Substitutions in a nanobody directed against a Thiotrichaceae alpha-ribazole phosphatase

The nanobody covered a surface of Thiotrichaceae alpha-ribazole phosphatase formed mainly by helices and loops, with aromatic and aliphatic side chains lying among polar ones. All structures and binding effects described here were computed, and none was measured.

Target sequence: MQIHLIRHTTPDIATGLCYGQSDVPLASSFLTEKNLILKQLDSEYDAVFSSPLSRCTQLAQQIPTQDYQTDARLLEMDFGAWELQNWNDIEQLNCWMSDFVNIRVESGESFMEMYQRVVAFIEELLANPYQKVAIVTHAGVIRIFWAWILEIPLQNVFRLHVGYGEIYRLNLSRQKEYCSIGLI

Starting nanobody sequence: QVKLEESGGGLVQAGGSLRLSCAASERISSGYIVAWFRQAPGAEREFVAVINWGSGSTYYADSVKGRFTISRDNAKVTVYLQMNNLKREDTAVYFCAVGYDGGPPRMRLIYLYWGQGTQVTVSS

Structure prediction before any mutation:
């Protein structure tokens, strides 16, 4: 299955705020970023999936398909009680940064829990007869796709840099040895 | 492949001021952040301040808030750190870094490119 995996465009949010599943708006550059992304995509997809957050749905609705769906397993990490706080005001931040894979944020999730829900989405997706799919989602989800294909230790996923509006081309199979990552 | 060059460091007396510059070799995308970090002898590199290149939104470490100001000049592709009311504890090598917004500003792993640093020494 060919996957075109897309990070949403630039958000309009103050630098240093923590956000994951909070529904934040897009920057005024959306139309320009969207047009550049659409020029790099194919003219038709068998299905399009997105995170249900508006920063993903606004782009995903523009991608040509007869089968568009949102899926909550494509949400960014739930930072729970930390959502919309300044990162510097989070007393637990250093502890969390030492083991973000296993430490659950209060009223949120751990990165391991996020990994499990994204992998469940991948496995369900691959049960379908789709040949070409586009997915509009978040940086954390994209890192999980790469970590799943490459068997990267989850504590190292931040070494994978994911830019706004970037497109990642993947080939996924139920047999992981046939999965591959293409160059942009 | 952004190259960063810091300048404007030097020796200054306590209570004095310095202005650091970080010149980038290429245009910085509106989705990037530019930060200042510092490293005192025998210490770990610590976050000082960050600016979002597109929006101009800023964020500061508590230890420098109200004394330091980060700014940018889009035409010169340059970031500045205005340091006022300098203290002995501000003595460090100051580094410029470019990365993506989307994680804790003090998390060094979110920064792609680093400058070589400029020395700031505050004498009593």
């Amino acid at each position: 299955m060919q996957i075109h995996l897309i990070r949403h465009t630039t958000p309009d949010i103050a630098t240093g705020l923590c956000y994951g599943q909070s529904d934040v708006p897009l920057a005024s550059s959306f139309l320009t970023e969207k047009n550049l992304i659409l020029k790099q995509l194919d003219s038709e997809y068998d299905a399009v999936f997105s995170s249900p957050l508006s920063r993903c749905t606004q782009l995903a609705q523009q991608i040509p398909t007869q089968d568009y769906q949102t899926d909550a397993r494509l949400l960014e990490m739930d930072f729970g009680a930390w959502e919309l706080q300044n990162w510097n005001d989070i007393e637990q931040l250093n502890c969390w940064m030492s083991d973000f894979v296993n430490i659950r944020v209060e009223s949120g999730e751990s990165f391991m829990e996020m990994y499990q829900r994204v992998v469940a989405f991948i496995e369900e997706l691959l049960a379908n007869p789709y040949q070409k799919v586009a997915i509009v989602t978040h940086a954390g989800v994209i890192r999980i796709f790469w970590a799943w294909i490459l068997e990267i230790p989850l504590q190292n996923v931040f070494r994978l840099h994911v830019g706004y509006g970037e497109i990642y081309r993947l080939n996924l199979s139920r047999q992981k040895e046939y999965c591959s990552i293409g160059l942009i | 492949q952004v190259k960063l060059e810091e300048s404007g460091g030097g020796l200054v007396q306590a209570g004095g001021s310095l202005r650091l510059s970080c010149a980038a070799s290429e245009r910085i995308s509106s989705g990037y952040i530019v930060a200042w970090f510092r490293q005192a002898p025998g210490a770990e590199r610590e976050f000082v301040a960050v600016i979002n290149w597109g929006s101009g939104s800023t964020y500061y470490a508590d230890s420098v808030k109200g004394r330091f100001t980060i700014s940018r000049d889009n035409a010169k592709v340059t970031v500045y750190l205005q340091m006022n009311n300098l203290k002995r504890e501000d003595t460090a090598v100051y580094f410029c870094a470019v990365g993506y917004d989307g994680g804790p500003p003090r998390m060094r792993l979110i920064y792609l490119y680093w400058g070589q640093g400029t020395q700031v020494t505050v004498s009593s």

Residues were numbered sequentially along each chain, without an antibody numbering scheme. Initially, CDR2 lay against target T15, G16, N86 and N88, while CDR3 spanned target W87, L93, W96, M97, F158 and the loop from H161 to Y164. Each variant was made from, and compared with, the best design so far, termed the reference. All substitutions were in the binder.

1. N52E in CDR2 and G102K in CDR3 together gave much weaker predicted binding. In the reference, N52 only grazed target T15, and G102 had no stable contact. The variant could not be placed reliably on the target. Repulsion between the lysine and nearby target R7 and R143 was plausible, but the two substitutions could not be assessed separately.

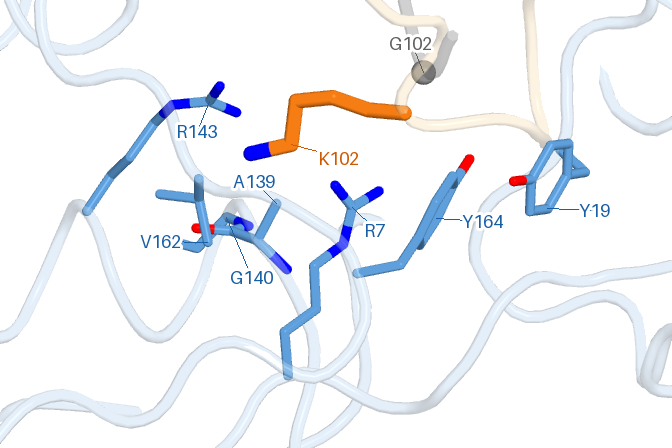
G102K laid onto the earlier design's pose near target R7, A139, R143 and Y164, with the old side chain gray, the new one orange and target residues blue. These views use one predicted model apiece and draw its polar contacts as dashes; the description keeps to bonds found in a majority of the models.

2. D101P in CDR3 was predicted to be beneficial, and the variant became the reference. The aspartate had made a backbone hydrogen bond to target Y164. Proline instead packed against Y164, and its backbone hydrogen-bonded to target R7. Its ring probably offered the tyrosine a suitable nonpolar surface and may also have stiffened the loop.

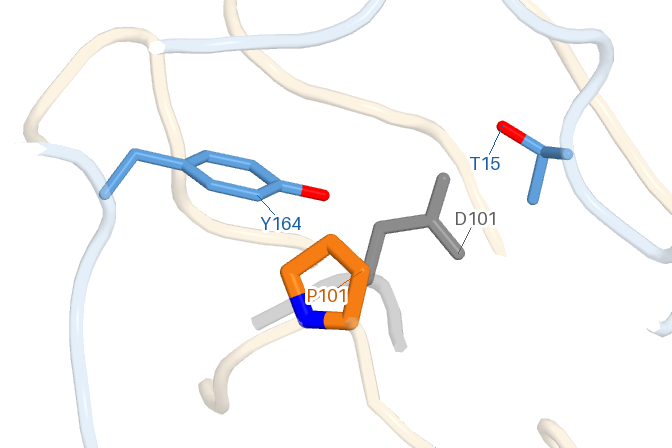
D101P with target T15 and Y164.

3. Predicted binding was weaker with I110E in CDR3. The isoleucine had rested against target F158 and made a backbone hydrogen bond to target H161. Glutamate only brushed these residues and target R143, and binder P104 lost its packing with target W96. A carboxylate appeared to be a poor replacement for a hydrocarbon beside the phenyl ring.

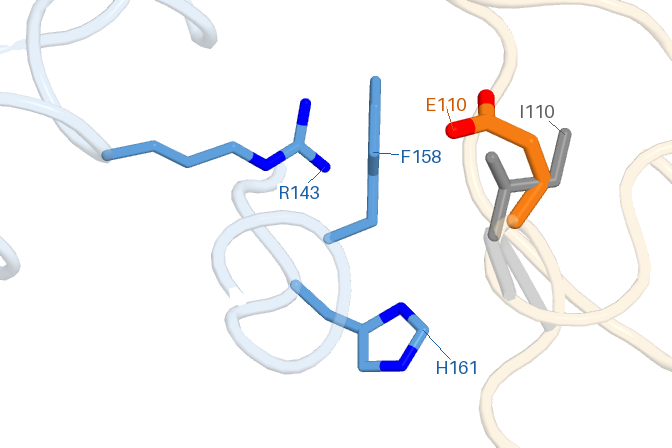
I110E with target R143, F158 and H161.

4. Combining V50L in CDR2 with P104A in CDR3 was predicted to be strongly deleterious. V50 had made only marginal contact with target T15, whereas P104 had nestled among target W87, L93, W96 and M97. No dependable binding geometry was obtained. Removing the proline ring from this hydrophobic patch was a likely cause, although a contribution from the larger leucine could not be excluded.

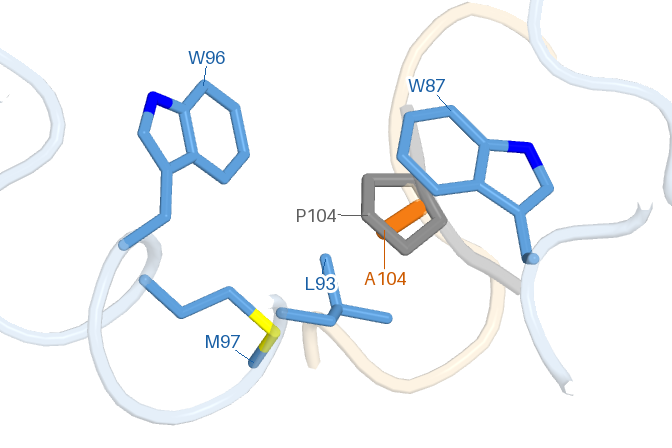
P104A with target W87, L93, W96 and M97.

5. P101N in CDR3 weakened predicted binding. Asparagine restored the original backbone hydrogen bond to target Y164 but gave up proline's packing there and its bond to target R7. Binder V50 and P105 gained packing with target T15 and G16, respectively, while binder Y100 lost its hydrogen bond to target E166 and binder P104 its contact with target W96. Proline thus outperformed both small polar residues, perhaps through its ring packing and rigidity.

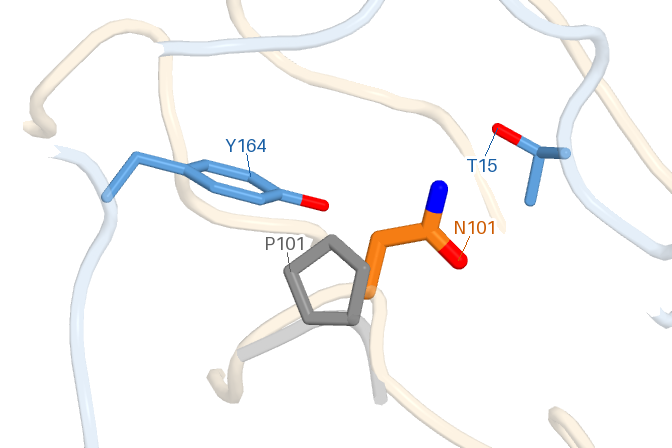
P101N with target T15 and Y164.

6. With G102D in CDR3, predicted binding was much stronger, and this variant became the reference. Glycine had only skimmed target R7, R143 and F158. Aspartate formed salt bridges with both arginines and packed against R143, apparently supplying a countercharge that this basic site had lacked. Binder S57 gained a backbone hydrogen bond to target T15, and binder Y100 gained packing with target Y164. The hydrogen bonds from binder Y100 to target E166 and from binder P101 to target R7 were lost.

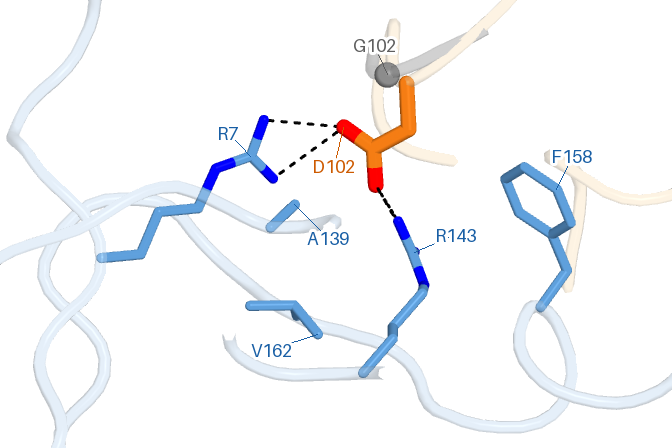
G102D with target R7, A139, R143, F158 and V162.

7. The CDR3 pair Y100R and L112S was predicted to be deleterious. Arginine kept the tyrosine's packing with target V162 and G163 and formed a salt bridge with target E166, but lost contact with target Y164. Serine stayed against target H161, as leucine had, and added a hydrogen bond to it. Binder S57 lost its backbone bond to target T15. The new polar interactions may not have compensated for the loss of nonpolar surface at one or both positions.

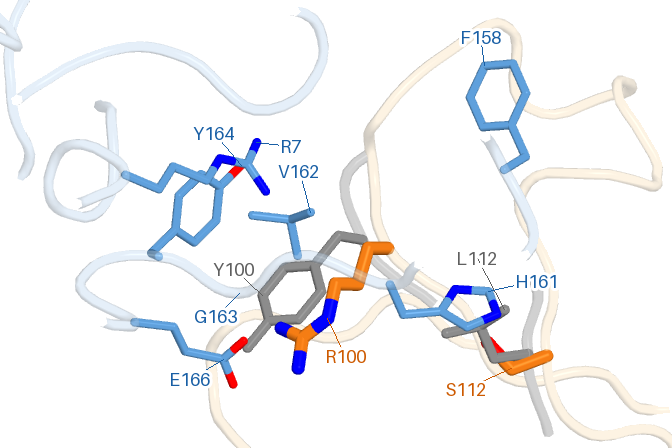
Y100R and L112S with target H161, V162, G163, Y164 and E166.

8. Predicted binding fell sharply when D102E and L109I were combined in CDR3. In the reference, D102 bridged target R7 and R143, and L109 lay against target F158. The variant's position on the target was uncertain, so its contacts could not be interpreted. Both substitutions preserved chemical class, which suggested that side-chain length or branching mattered at one or both sites.

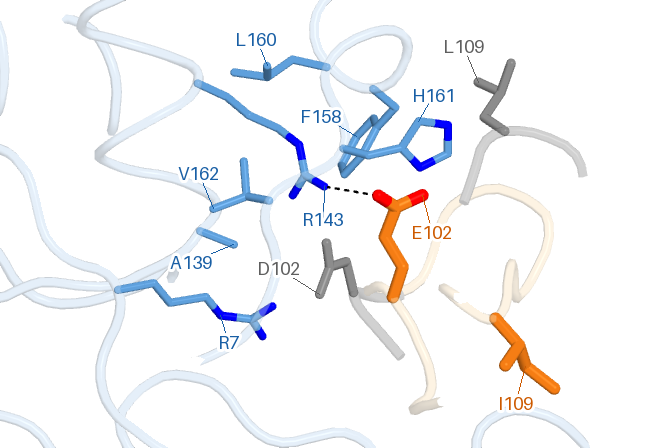
D102E and L109I with target R7, R143, F158 and H161.

9. R106Q and L112E, both in CDR3, were jointly predicted to be beneficial and were carried into the new reference. Glutamine retained the arginine's packing with target L93 and M97 but hydrogen-bonded to target N88 instead of N94. Glutamate, like leucine, packed against target H161, and binder framework residue D62 gained contact with target N88. The added contacts at N88 or the more negative loop may have helped, but neither substitution could be credited individually.

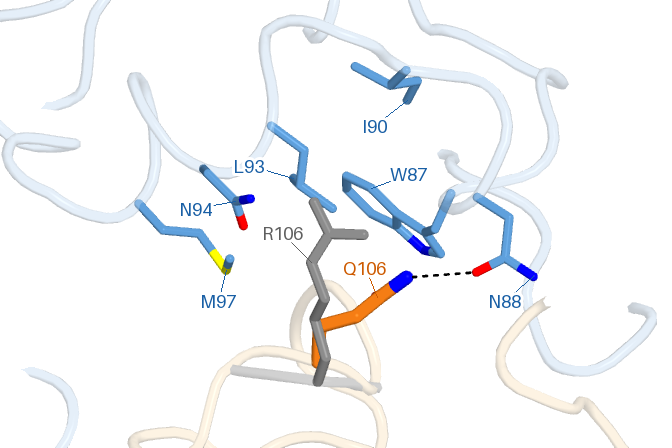
R106Q with target W87, N88, L93, N94 and M97.

10. P104F in CDR3 was predicted to be highly deleterious. Phenylalanine kept proline's contacts with target W87, L93 and M97 but not with W96. Elsewhere, binder S57 lost its backbone bond to target T15, and binder D62 and Y100 lost packing with target N88 and V162, respectively. These scattered losses suggested that the bulkier ring shifted the binder, and that the patch required a close fit as well as hydrophobicity.

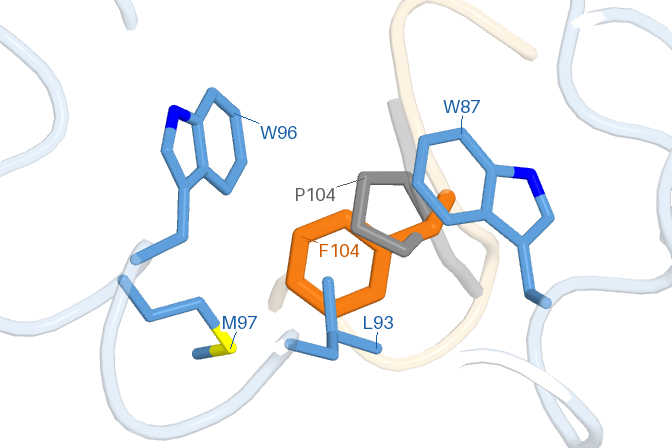
P104F with target W87, L93, W96 and M97.

11. P105L in CDR3 led to far weaker predicted binding. The proline had lain against target W87, and no trustworthy model of the complex emerged with leucine. Because leucine is also nonpolar, proline's compact shape or its constraint on the backbone was probably the important feature.

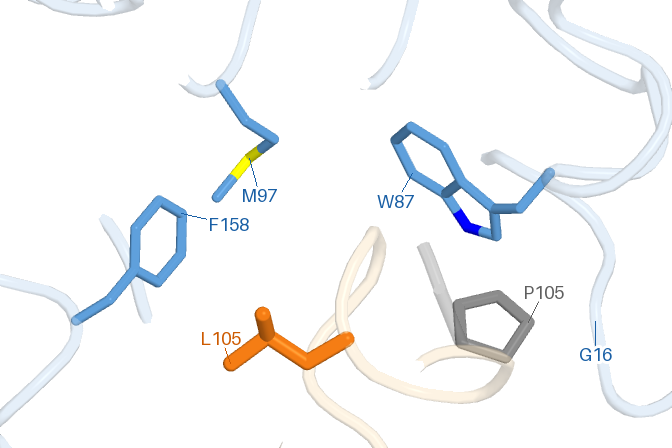
P105L with target G16, W87, M97 and F158.

12. D102E alone in CDR3 was predicted to be deleterious. Glutamate preserved the salt bridges with target R7 and R143, but packed against target R7 and A139 rather than R143, and binder S57 lost its backbone bond to target T15. With the charge unchanged, the extra methylene presumably fitted less well. The decline was smaller than in variant 8, suggesting that L109I had added to the loss there.

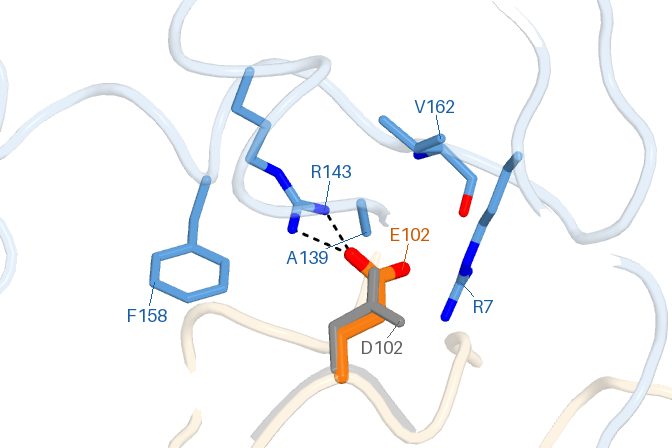
D102E with target R7, A139, R143, F158 and V162.

13. Predicted binding was weaker for G31R in CDR1 combined with Y59I in CDR2. Whereas glycine had just reached target Y164, arginine packed against target T10 and Y164 and formed a salt bridge with target E33. Isoleucine kept the tyrosine's packing with target T15 and G16 but lost its contacts with target N86, W87 and N88, hydrogen bonds included. Binder S57 lost its hydrogen bonds to T15, which binder N52 now engaged. This rearrangement of CDR2 may have been costly, but either substitution could have been responsible.

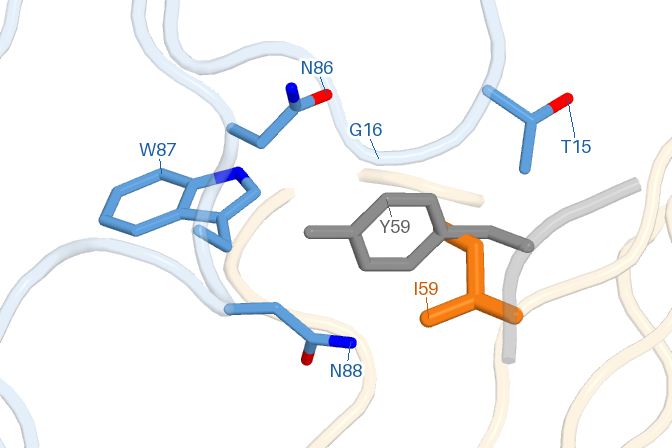
Y59I with target T15, G16, N86, W87 and N88.

14. I33D in CDR1 together with L109E in CDR3 was predicted to be neutral, and the reference was retained. I33 had no persistent target contact, and aspartate merely grazed target T15. Glutamate replaced leucine's packing against target F158 with glancing contacts to F158 and H161. That packing was therefore either dispensable or offset by an effect that the contacts did not reveal.

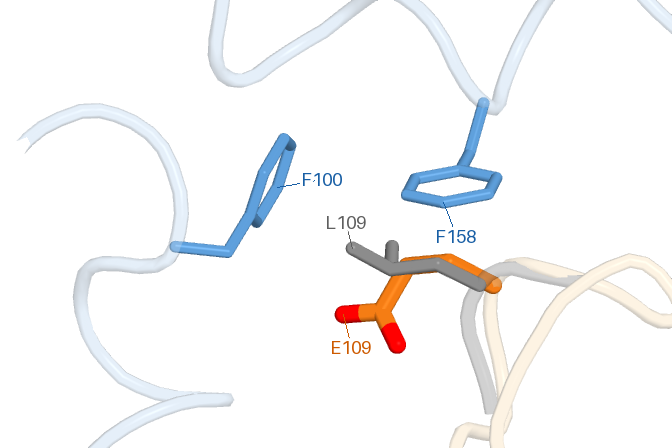
L109E with target F100 and F158.

15. Y59L in CDR2 left predicted binding essentially unchanged and was not carried forward. Leucine packed against target G16 and N88 but lacked the tyrosine's contacts with target T15 and N86 and its hydrogen bonds to target W87 and N88. Binder D62 also lost its hydrogen bond and packing with N88. The contacts did not explain this tolerance, which suggested that losing the tyrosine's hydrogen bonds was not enough to account for variant 13.

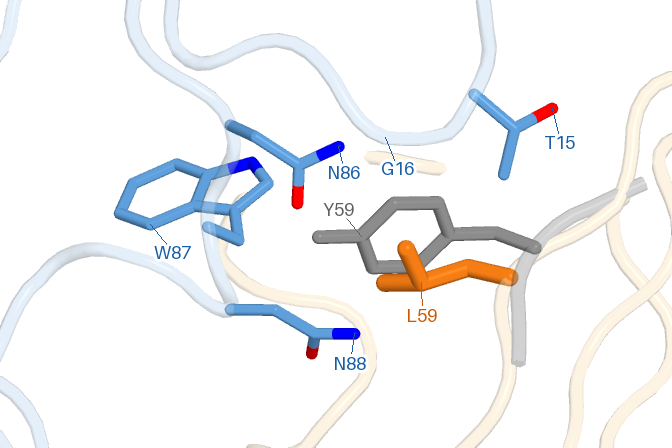
Y59L with target T15, G16, N86, W87 and N88.

The best design overall was variant 9, which carried D101P, G102D, R106Q and L112E. Its interface was modelled with confidence, and its predicted binding was much stronger than that of the starting nanobody.

Final nanobody sequence: QVKLEESGGGLVQAGGSLRLSCAASERISSGYIVAWFRQAPGAEREFVAVINWGSGSTYYADSVKGRFTISRDNAKVTVYLQMNNLKREDTAVYFCAVGYPDGPPQMRLIYEYWGQGTQVTVSS

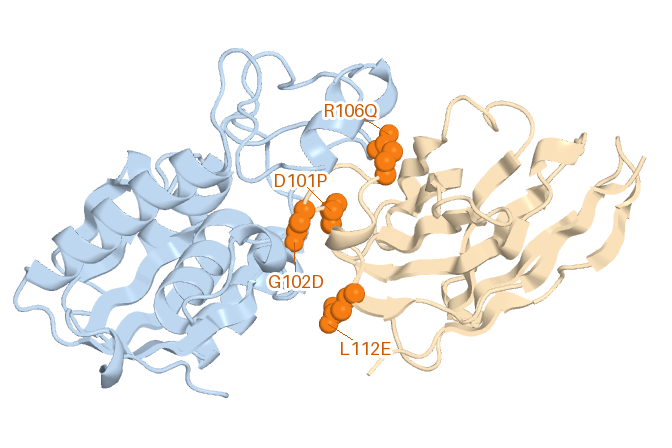
The final complex, with the target pale blue, the binder pale orange and side chains that differ from the start shown as orange spheres.

Overall, the predictions favored a CDR3 that combined a well-placed negative charge with compact nonpolar packing. Binder position 102 was best served by aspartate, which paired with target R7 and R143 and was preferred to the longer glutamate. Proline was favored at binder 101 against target Y164, at 104 among target W87, L93, W96 and M97, and at 105 against W87. Isoleucine at binder 110 suited target F158, which also contacted binder L109 and the unvaried M107. Binder Q106 and E112 were supported only as a pair.

Outside CDR3, binder S57 hydrogen-bonded to target T15, and binder Y59, Y60 and D62 gathered around target N88, although leucine was tolerated at 59. The predictions argued against larger side chains at binder 104 or 105, asparagine or aspartate at 101, glutamate at 110 and, less certainly, a positive charge at 102. Variants that added salt bridges to target E33 or E166 while giving up existing contacts were also disfavored.